Scientist: The target is a bacterial DUF86 domain-containing protein, or possibly one domain of it, and the binder is a nanobody that meets a mostly helical site.

The target sequence is MLGTGLRPIIGREELHQADRAKLIPHIEYLEKELPFFEIYEREIDWKVYQSQRSKRLEVERWIECLINTTLDISKMFLTIKGEEIPETSREVLFKTGSGIYDKEEEAEAFSELAKIRNTLAHRYLDIKWQDIKRFFQVVPKLYPAFLDYIKKELER

The starting nanobody is QVQLVESGGGLVQAGGSLRLSCAASGYTKVIIDMGWFRQAPGKEREGVAAMYRITGSTLYADSVKGRFTISRDKGKNTVYLQMDSLKPEDTATYYCAAEVATPSREIEIQWGQGTQVTVSS

Modelled complex:
């Protein structure tokens, strides 16, 4: 079988600057990974999360990777824009989100991704589970606008 | 299991337009992106346009940019290819394709049966 994704088969836009080239793989990672929330949301309820260590660790790692990638994009984007990078991950995400979302509550929800990532280091499953459910709710609400905005700003 | 059904192909004069549609059905696999490929006789299959499912972000082959537009129905797994300013070199069998994730996390490409587009000069 030739190729495993549609993007590598279809030509890509010419990269205009080195800064844009650094961001494109991160954006592509999110584009391809985000749909997996449907598998995790369907397969993992509280009973499964409690009892099935392999599925628990898989979904936790998936969320962590998505949030870390989101943070990396946010930091690189702020740098490209000539903005100061805040010291905390929460502040980085809030500053980035404030430029994207019209409603402050959406920018606040975007900044909460940093809290969710930190919660995944806890050993208390019920605490982690609540934040995992919140992450599933955030995916379809916040990520499309985030990625659309970043892509459009990079084309300017 | 995802099934892809194309429609909208046909014969058109150069400069004309056609709109292809592709409906995806099935719910055991998760669609990552959907798009269109084409294959002219004696040539390799080539990508035409694609759209990521979650973001709606689009990609186009250079040869069709500005002439073709991929779009979708809100809330459905149906994509369309609006083909304007058609040229004889656009003559090909057009295939709908979807990149899908299986329950075991395997990535597969699912193909439709194809629909013929013929552009006469």
């Amino acid at each position: 079988m030739l190729g495993t994704g549609l993007r590598p088969i279809i030509g890509r836009e010419e990269l205009h600057q080195a800064d844009r080239a650094k961001l494109i793989p991160h954006i592509e990672y999110l584009e391809k990974e985000l749909p997996f929330f449907e598998i995790y949301e369907r397969e993992i309820d509280w009973k499964v999360y409690q009892s099935q260590r392999s599925k628990r660790l898989e979904v936790e790692r998936w969320i962590e990777c998505l949030i870390n990638t989101t943070l990396d994009i946010s930091k690189m984007f702020l740098t490209i824009k000539g903005e100061e990078i805040p010291e905390t991950s929460r502040e980085v995400l809030f500053k980035t989100g404030s430029g994207i979302y019209d409603k402050e509550e959406e920018a606040e929800a975007f900044s909460e991704l940093a809290k969710i990532r930190n919660t995944l280091a806890h050993r208390y499953l019920d605490i982690k589970w609540q934040d995992i459910k919140r992450f599933f709710q955030v995916v379809p609400k916040l990520y499309p606008a985030f990625l659309d905005y970043i892509k459009k700003e990079l084309e300017r | 299991q995802v099934q892809l059904v194309e429609s909208g192909g046909g014969l058109v004069q150069a400069g004309g337009s056609l709109r292809l549609s592709c409906a995806a059905s099935g719910y055991t696999k998760v669609i990552i992106d959907m798009g269109w490929f084409r294959q002219a006789p004696g040539k390799e299959r080539e990508g035409v346009a694609a759209m990521y499912r979650i973001t709606g972000s689009t990609l186009y082959a250079d040869s069709v940019k500005g002439r073709f537009t991929i779009s979708r129905d809100k809330g459905k797994n149906t994509v369309y290819l609006q083909m304007d300013s058609l040229k004889p070199e656009d003559t090909a069998t057009y295939y709908c394709a979807a990149e899908v994730a299986t329950p075991s996390r395997e990535i597969e490409i699912q193909w439709g049966q194809g629909t013929q587009v013929t552009v006469s000069s």

Colleague: Numbering is sequential along each chain, with no antibody scheme. At that site, the target's Leu34, Pro35, Phe36 and Ile39 lie among charged residues such as Glu31, Lys32 and Glu38. Every structure and change in binding here is predicted, not measured.

Scientist: Our template, the best design so far, has CDR2 Ile54 against the target's Leu34 and Pro35. What does isoleucine 54 to lysine do to affinity?

Colleague: It lowers predicted affinity sharply. No reliable binding mode emerges, perhaps because a charge is costly on that nonpolar patch.

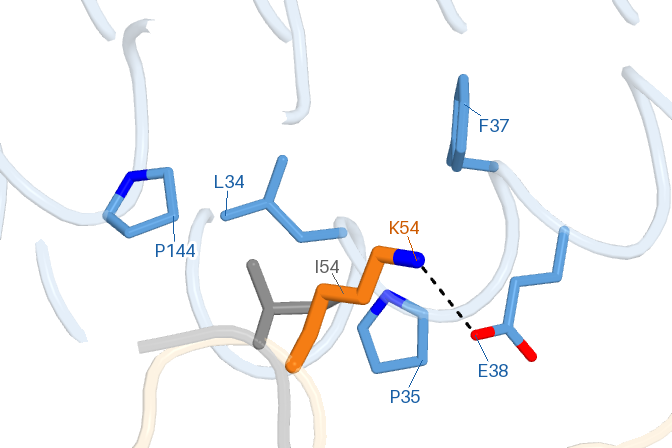
Isoleucine 54 to lysine near the target's Leu34 and Pro35, with the old side chain gray, the new one orange and target residues blue. Here and below, any dashes link polar atoms that lie close in one sampled model; some don't hold up in repeat predictions, and the text doesn't count them.

Scientist: On that same patch, does isoleucine 54 to leucine make a stronger binder?

Colleague: No, it is predicted to be equivalent, so isoleucine stays. Leucine keeps the target's Leu34 and trades Pro35 for Pro144, apparently an even exchange.

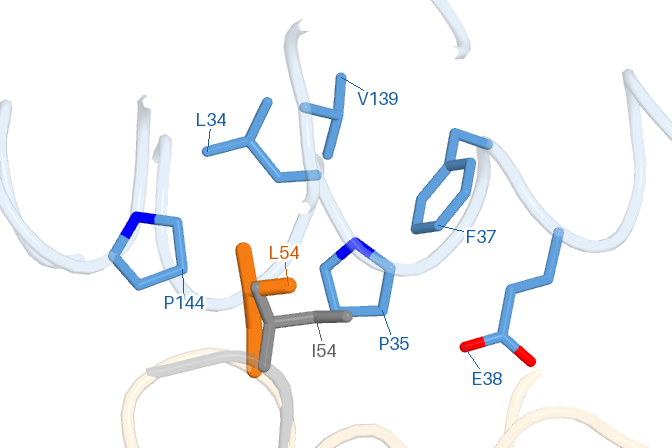
Isoleucine 54 to leucine, with the target's Leu34, Pro35 and Pro144.

Scientist: In CDR3, Pro103 grazes the target's Glu43 and Ser104 has no lasting contact. Is proline 103 to tryptophan with serine 104 to glycine worth synthesizing for tighter binding?

Colleague: Likely yes: predicted binding improves, and both swaps enter the template. The binder shifts, and Trp103 nestles among the target's Ile39, Tyr40, Glu43, Ile44, Lys55, Glu58 and Val59, hydrogen-bonding to Glu43. Gly104's backbone bonds to target Glu58, while binder Arg105 trades salt bridges with Glu43 and Glu58 for one with Glu33. Burying the ring plausibly helps, but this step cannot divide the credit.

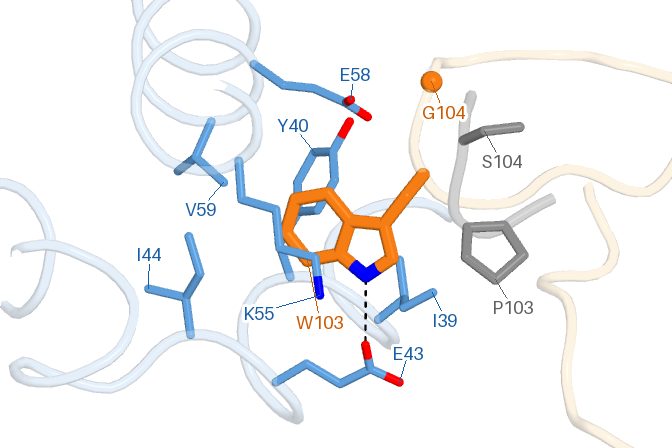
Proline 103 to tryptophan and serine 104 to glycine near the target's Tyr40, Glu43 and Glu58, with the old binder laid onto the new pose.

Scientist: CDR2 Tyr52 rests on the target's Glu31 and Lys32. How does tyrosine 52 to glycine affect affinity?

Colleague: Predicted affinity falls steeply. Glycine holds neither residue and the binder moves, suggesting that the ring helps seat it.

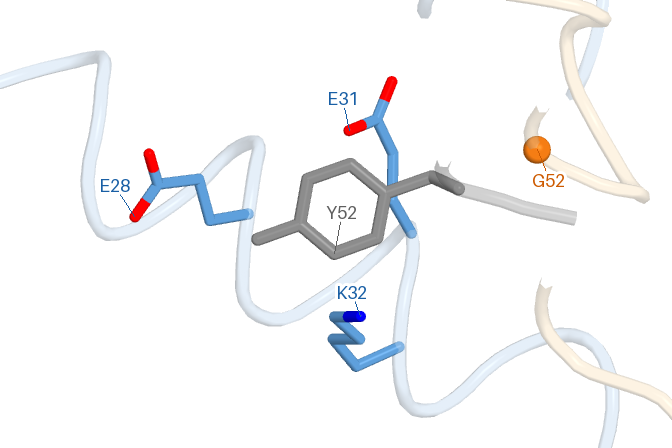
Tyrosine 52 to glycine, with the target's Glu28, Glu31 and Lys32.

Scientist: Trp103 fills the target pocket around Ile39 and Tyr40. Is the tryptophan 103 to asparagine variant stronger than the template?

Colleague: No, far weaker in the prediction. Asparagine only brushes target Glu43, and the shifted loop loses its bonds to Glu58 and Glu33. It is probably too small and polar for the pocket.

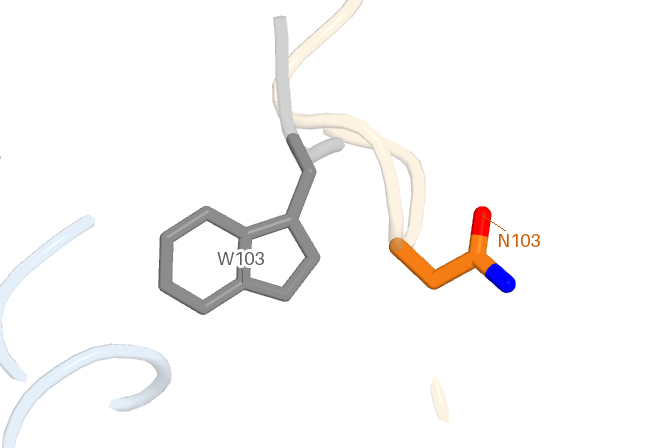
Tryptophan 103 to asparagine, with the old binder laid onto the new pose and no target residue near enough to draw.

Scientist: CDR2 Arg53 forms a salt bridge with target Glu38, and Trp103 occupies its pocket. Is arginine 53 to serine with tryptophan 103 to histidine worth making?

Colleague: No, it is expected to bind much worse. The binder shifts and neither new residue keeps a stable contact, so either loss could be responsible.

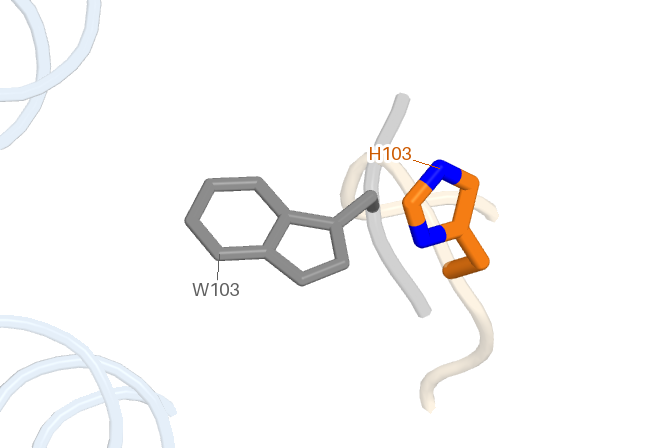
Tryptophan 103 to histidine, with the old binder laid onto the new pose and no target residue within drawing range.

Scientist: Back at the binder's Tyr52, against target Glu31 and Lys32, what does tyrosine 52 to glutamine do?

Colleague: It greatly reduces computed affinity. Glutamine still touches Glu31 and hydrogen-bonds to its backbone, but loses Lys32. That bond seems a poor substitute for a broad ring.

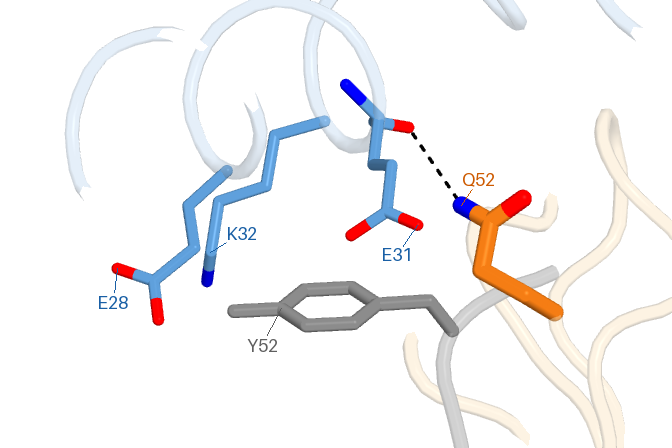
Tyrosine 52 to glutamine, with the target's Glu31 and Lys32.

Scientist: The binder's Trp103 sits in its pocket and Gly104 bonds to target Glu58. Do tryptophan 103 to aspartate and glycine 104 to histidine strengthen binding?

Colleague: No, they are predicted to weaken it. In a shifted pose, Asp103 pairs with target Arg42 but lies near the like-charged Glu43, and His104 finds no steady partner. Binder Arg105 regains its original salt bridges, which may cushion the loss of the ring.

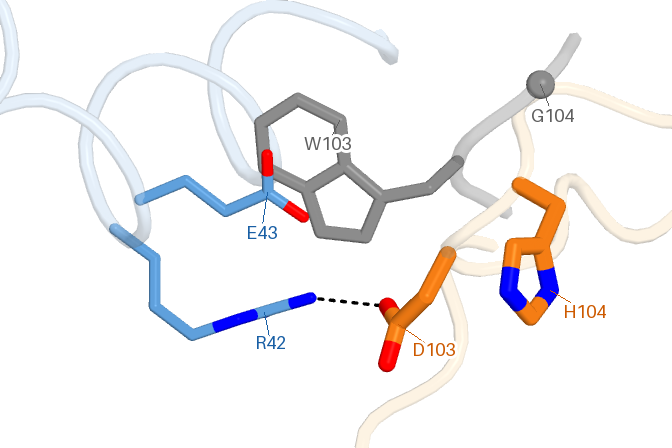
Tryptophan 103 to aspartate and glycine 104 to histidine near the target's Arg42 and Glu43, with the old binder laid onto the new pose.

Scientist: CDR1 Ile32 lies against the target's Lys32, Pro35 and Phe36. Does isoleucine 32 to tyrosine deserve synthesis?

Colleague: No, its predicted binding is far worse, with no dependable docking. The space may be too tight for a ring.

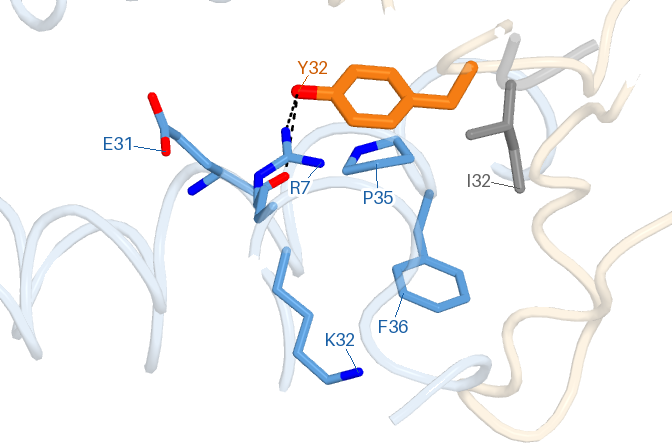
Isoleucine 32 to tyrosine, with the target's Lys32, Pro35 and Phe36.

Scientist: The binder's Ile54 touches target Leu34 and Pro35, and its CDR3 Ala101 touches Phe36. What do isoleucine 54 to tyrosine and alanine 101 to leucine do to affinity?

Colleague: Nothing meaningful; predicted affinity holds steady, and the template stands. In a different pose, Tyr54 adds a hydrogen bond to target Glu38, and Leu101 spreads onto Pro35 and Ile39. The extra contacts don't explain the tie, and one swap could mask the other.

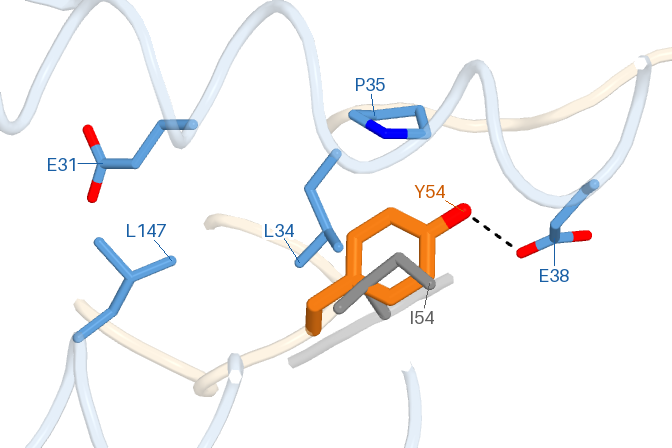
Isoleucine 54 to tyrosine, with the target's Leu34, Pro35 and Glu38.

Scientist: The binder's Ile32 meets target Lys32, Pro35 and Phe36, while its CDR3 Glu99 skims that lysine. Does isoleucine 32 to aspartate with glutamate 99 to glutamine bind more strongly?

Colleague: No, the prediction is much weaker, without a trustworthy pose. Burying a charge beside Pro35 and Phe36 could be costly, but either swap may contribute.

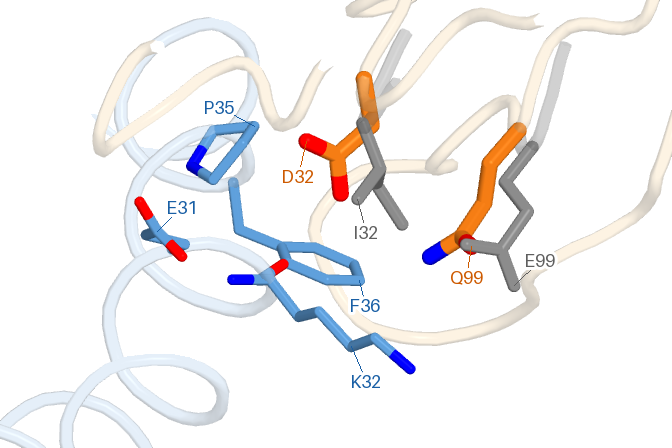
Isoleucine 32 to aspartate and glutamate 99 to glutamine near the target's Lys32, Pro35 and Phe36, with the variant laid onto the earlier design's pose.

Scientist: CDR3 Arg105 pairs with target Glu33 and leans on Glu58. Is arginine 105 to serine worth making?

Colleague: No, it is expected to bind far worse. The binder shifts, and serine only grazes the target's Phe36, Tyr40 and Glu58. This acidic spot probably needs arginine's reach and charge.

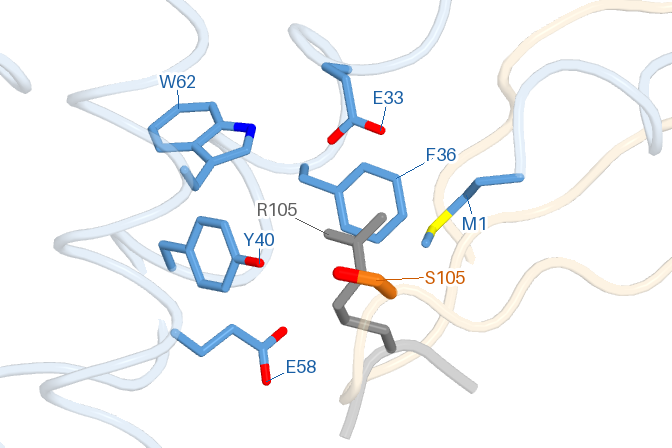
Arginine 105 to serine, with the target's Glu33, Phe36, Tyr40 and Glu58.

Scientist: CDR1 Ile31 brushes target Pro35, and binder Glu99 brushes target Lys32. What comes of isoleucine 31 to leucine with glutamate 99 to glutamine?

Colleague: Predicted affinity drops heavily. The pose shifts, Leu31 still brushes Pro35, and Gln99 meets target Leu2. Such light contacts explain little. Both steps containing Gln99 fare badly, but neither isolates it.

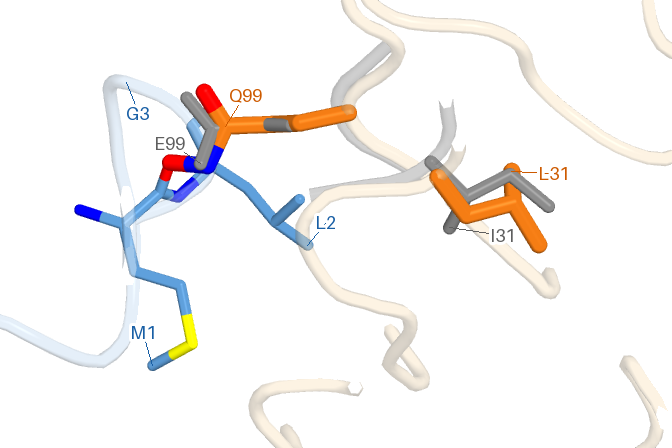
Glutamate 99 to glutamine and isoleucine 31 to leucine near the target's Met1, Leu2 and Gly3, with the old binder laid onto the new pose.

Scientist: The binder's Ala101 rests on target Phe36. Is the alanine 101 to glycine variant stronger?

Colleague: Yes, it is predicted to be stronger and becomes the template. Glycine hardly reaches Phe36, so contacts don't account for the gain. Added backbone freedom might let CDR3 settle.

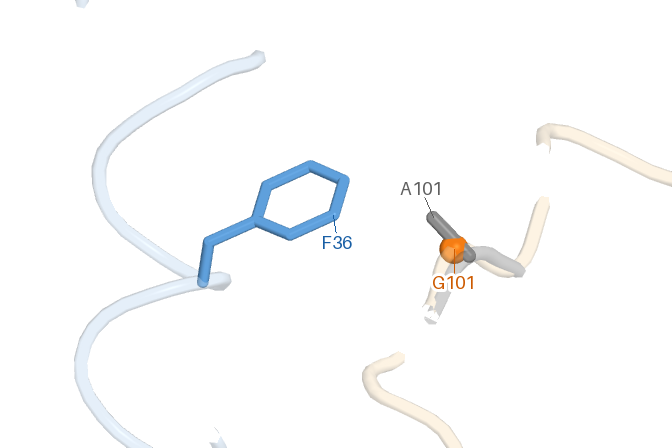
Alanine 101 to glycine beside the target's Phe36.

Scientist: In this template, Trp103 still lies against the target's Ile39, Tyr40 and Val59 and bonds to Glu43. Is tryptophan 103 to histidine, alone, worth synthesizing?

Colleague: No, predicted binding is much worse, and no convincing complex forms. A smaller, more polar ring apparently cannot stand in for tryptophan.

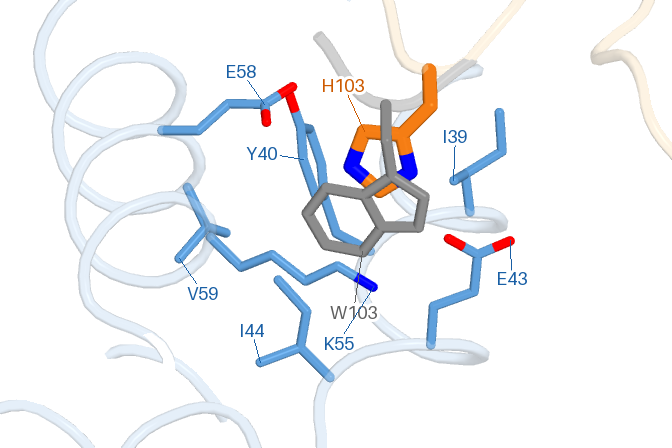
Tryptophan 103 to histidine, with the target's Ile39, Tyr40, Glu43 and Val59.

Scientist: The binder's Ile54 still contacts target Leu34 and Pro35. What does isoleucine 54 to phenylalanine do to affinity?

Colleague: It raises predicted affinity and joins the template. The binder shifts, and the ring keeps both contacts while reaching the target's Val139, Tyr143, Pro144 and Leu147. It likely fills a hydrophobic recess more completely than isoleucine or leucine. Tyrosine's tie could reflect its hydroxyl or its accompanying swap.

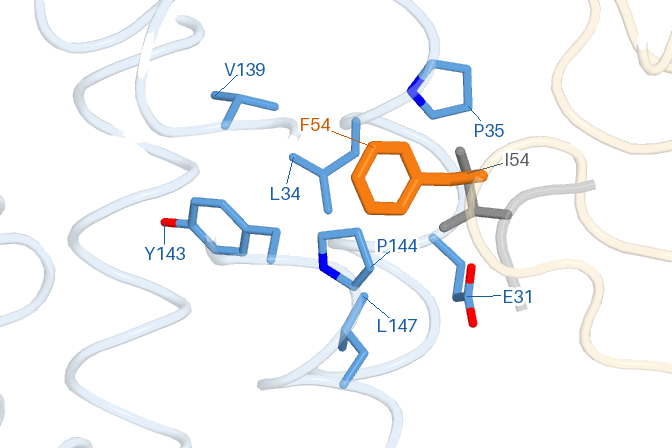
Isoleucine 54 to phenylalanine, with the target's Leu34, Pro35, Val139, Tyr143, Pro144 and Leu147.

Scientist: Which design is best overall?

Colleague: The one carrying Phe54, Gly101, Trp103 and Gly104. It is predicted to bind far better than the start, with a confidently modelled interface.

Its sequence is QVQLVESGGGLVQAGGSLRLSCAASGYTKVIIDMGWFRQAPGKEREGVAAMYRFTGSTLYADSVKGRFTISRDKGKNTVYLQMDSLKPEDTATYYCAAEVGTWGREIEIQWGQGTQVTVSS

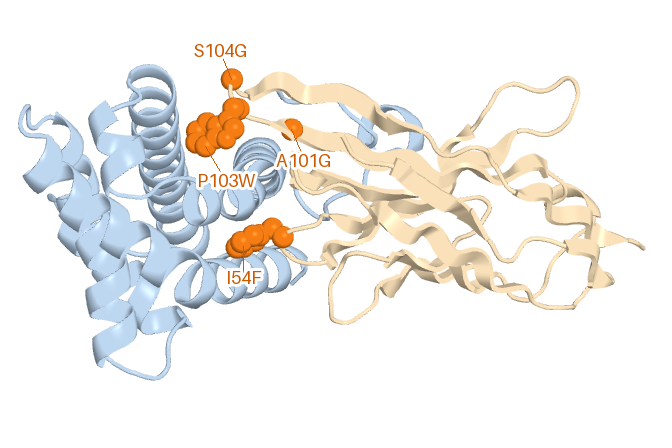
The final complex, with the target pale blue, the binder pale orange and side chains that differ from the start as orange spheres.

Scientist: So what does this target want from a binder?

Colleague: The predictions favor large aromatic side chains in two pockets: binder Trp103 among the target's Ile39, Tyr40 and Val59, and binder Phe54 between the target's Leu34 and Tyr143. They also favor the binder's Tyr52 over target Glu31, its compact, nonpolar Ile32 against target Phe36, and its long, positive Arg105 near target Glu33 and Glu58. In CDR3, glycine is preferred to alanine at 101, and Gly104 offers a backbone bond, though its own contribution is never isolated. The binder's Arg53 and Glu99 form salt bridges with target Glu38 and Lys32 and seem prudent to keep, although they change only in paired swaps.

On the binder, the predictions argue against lysine at 54, tyrosine and possibly charge at 32, smaller polar residues at 103, and giving up the ring at 52 or the arginine at 105.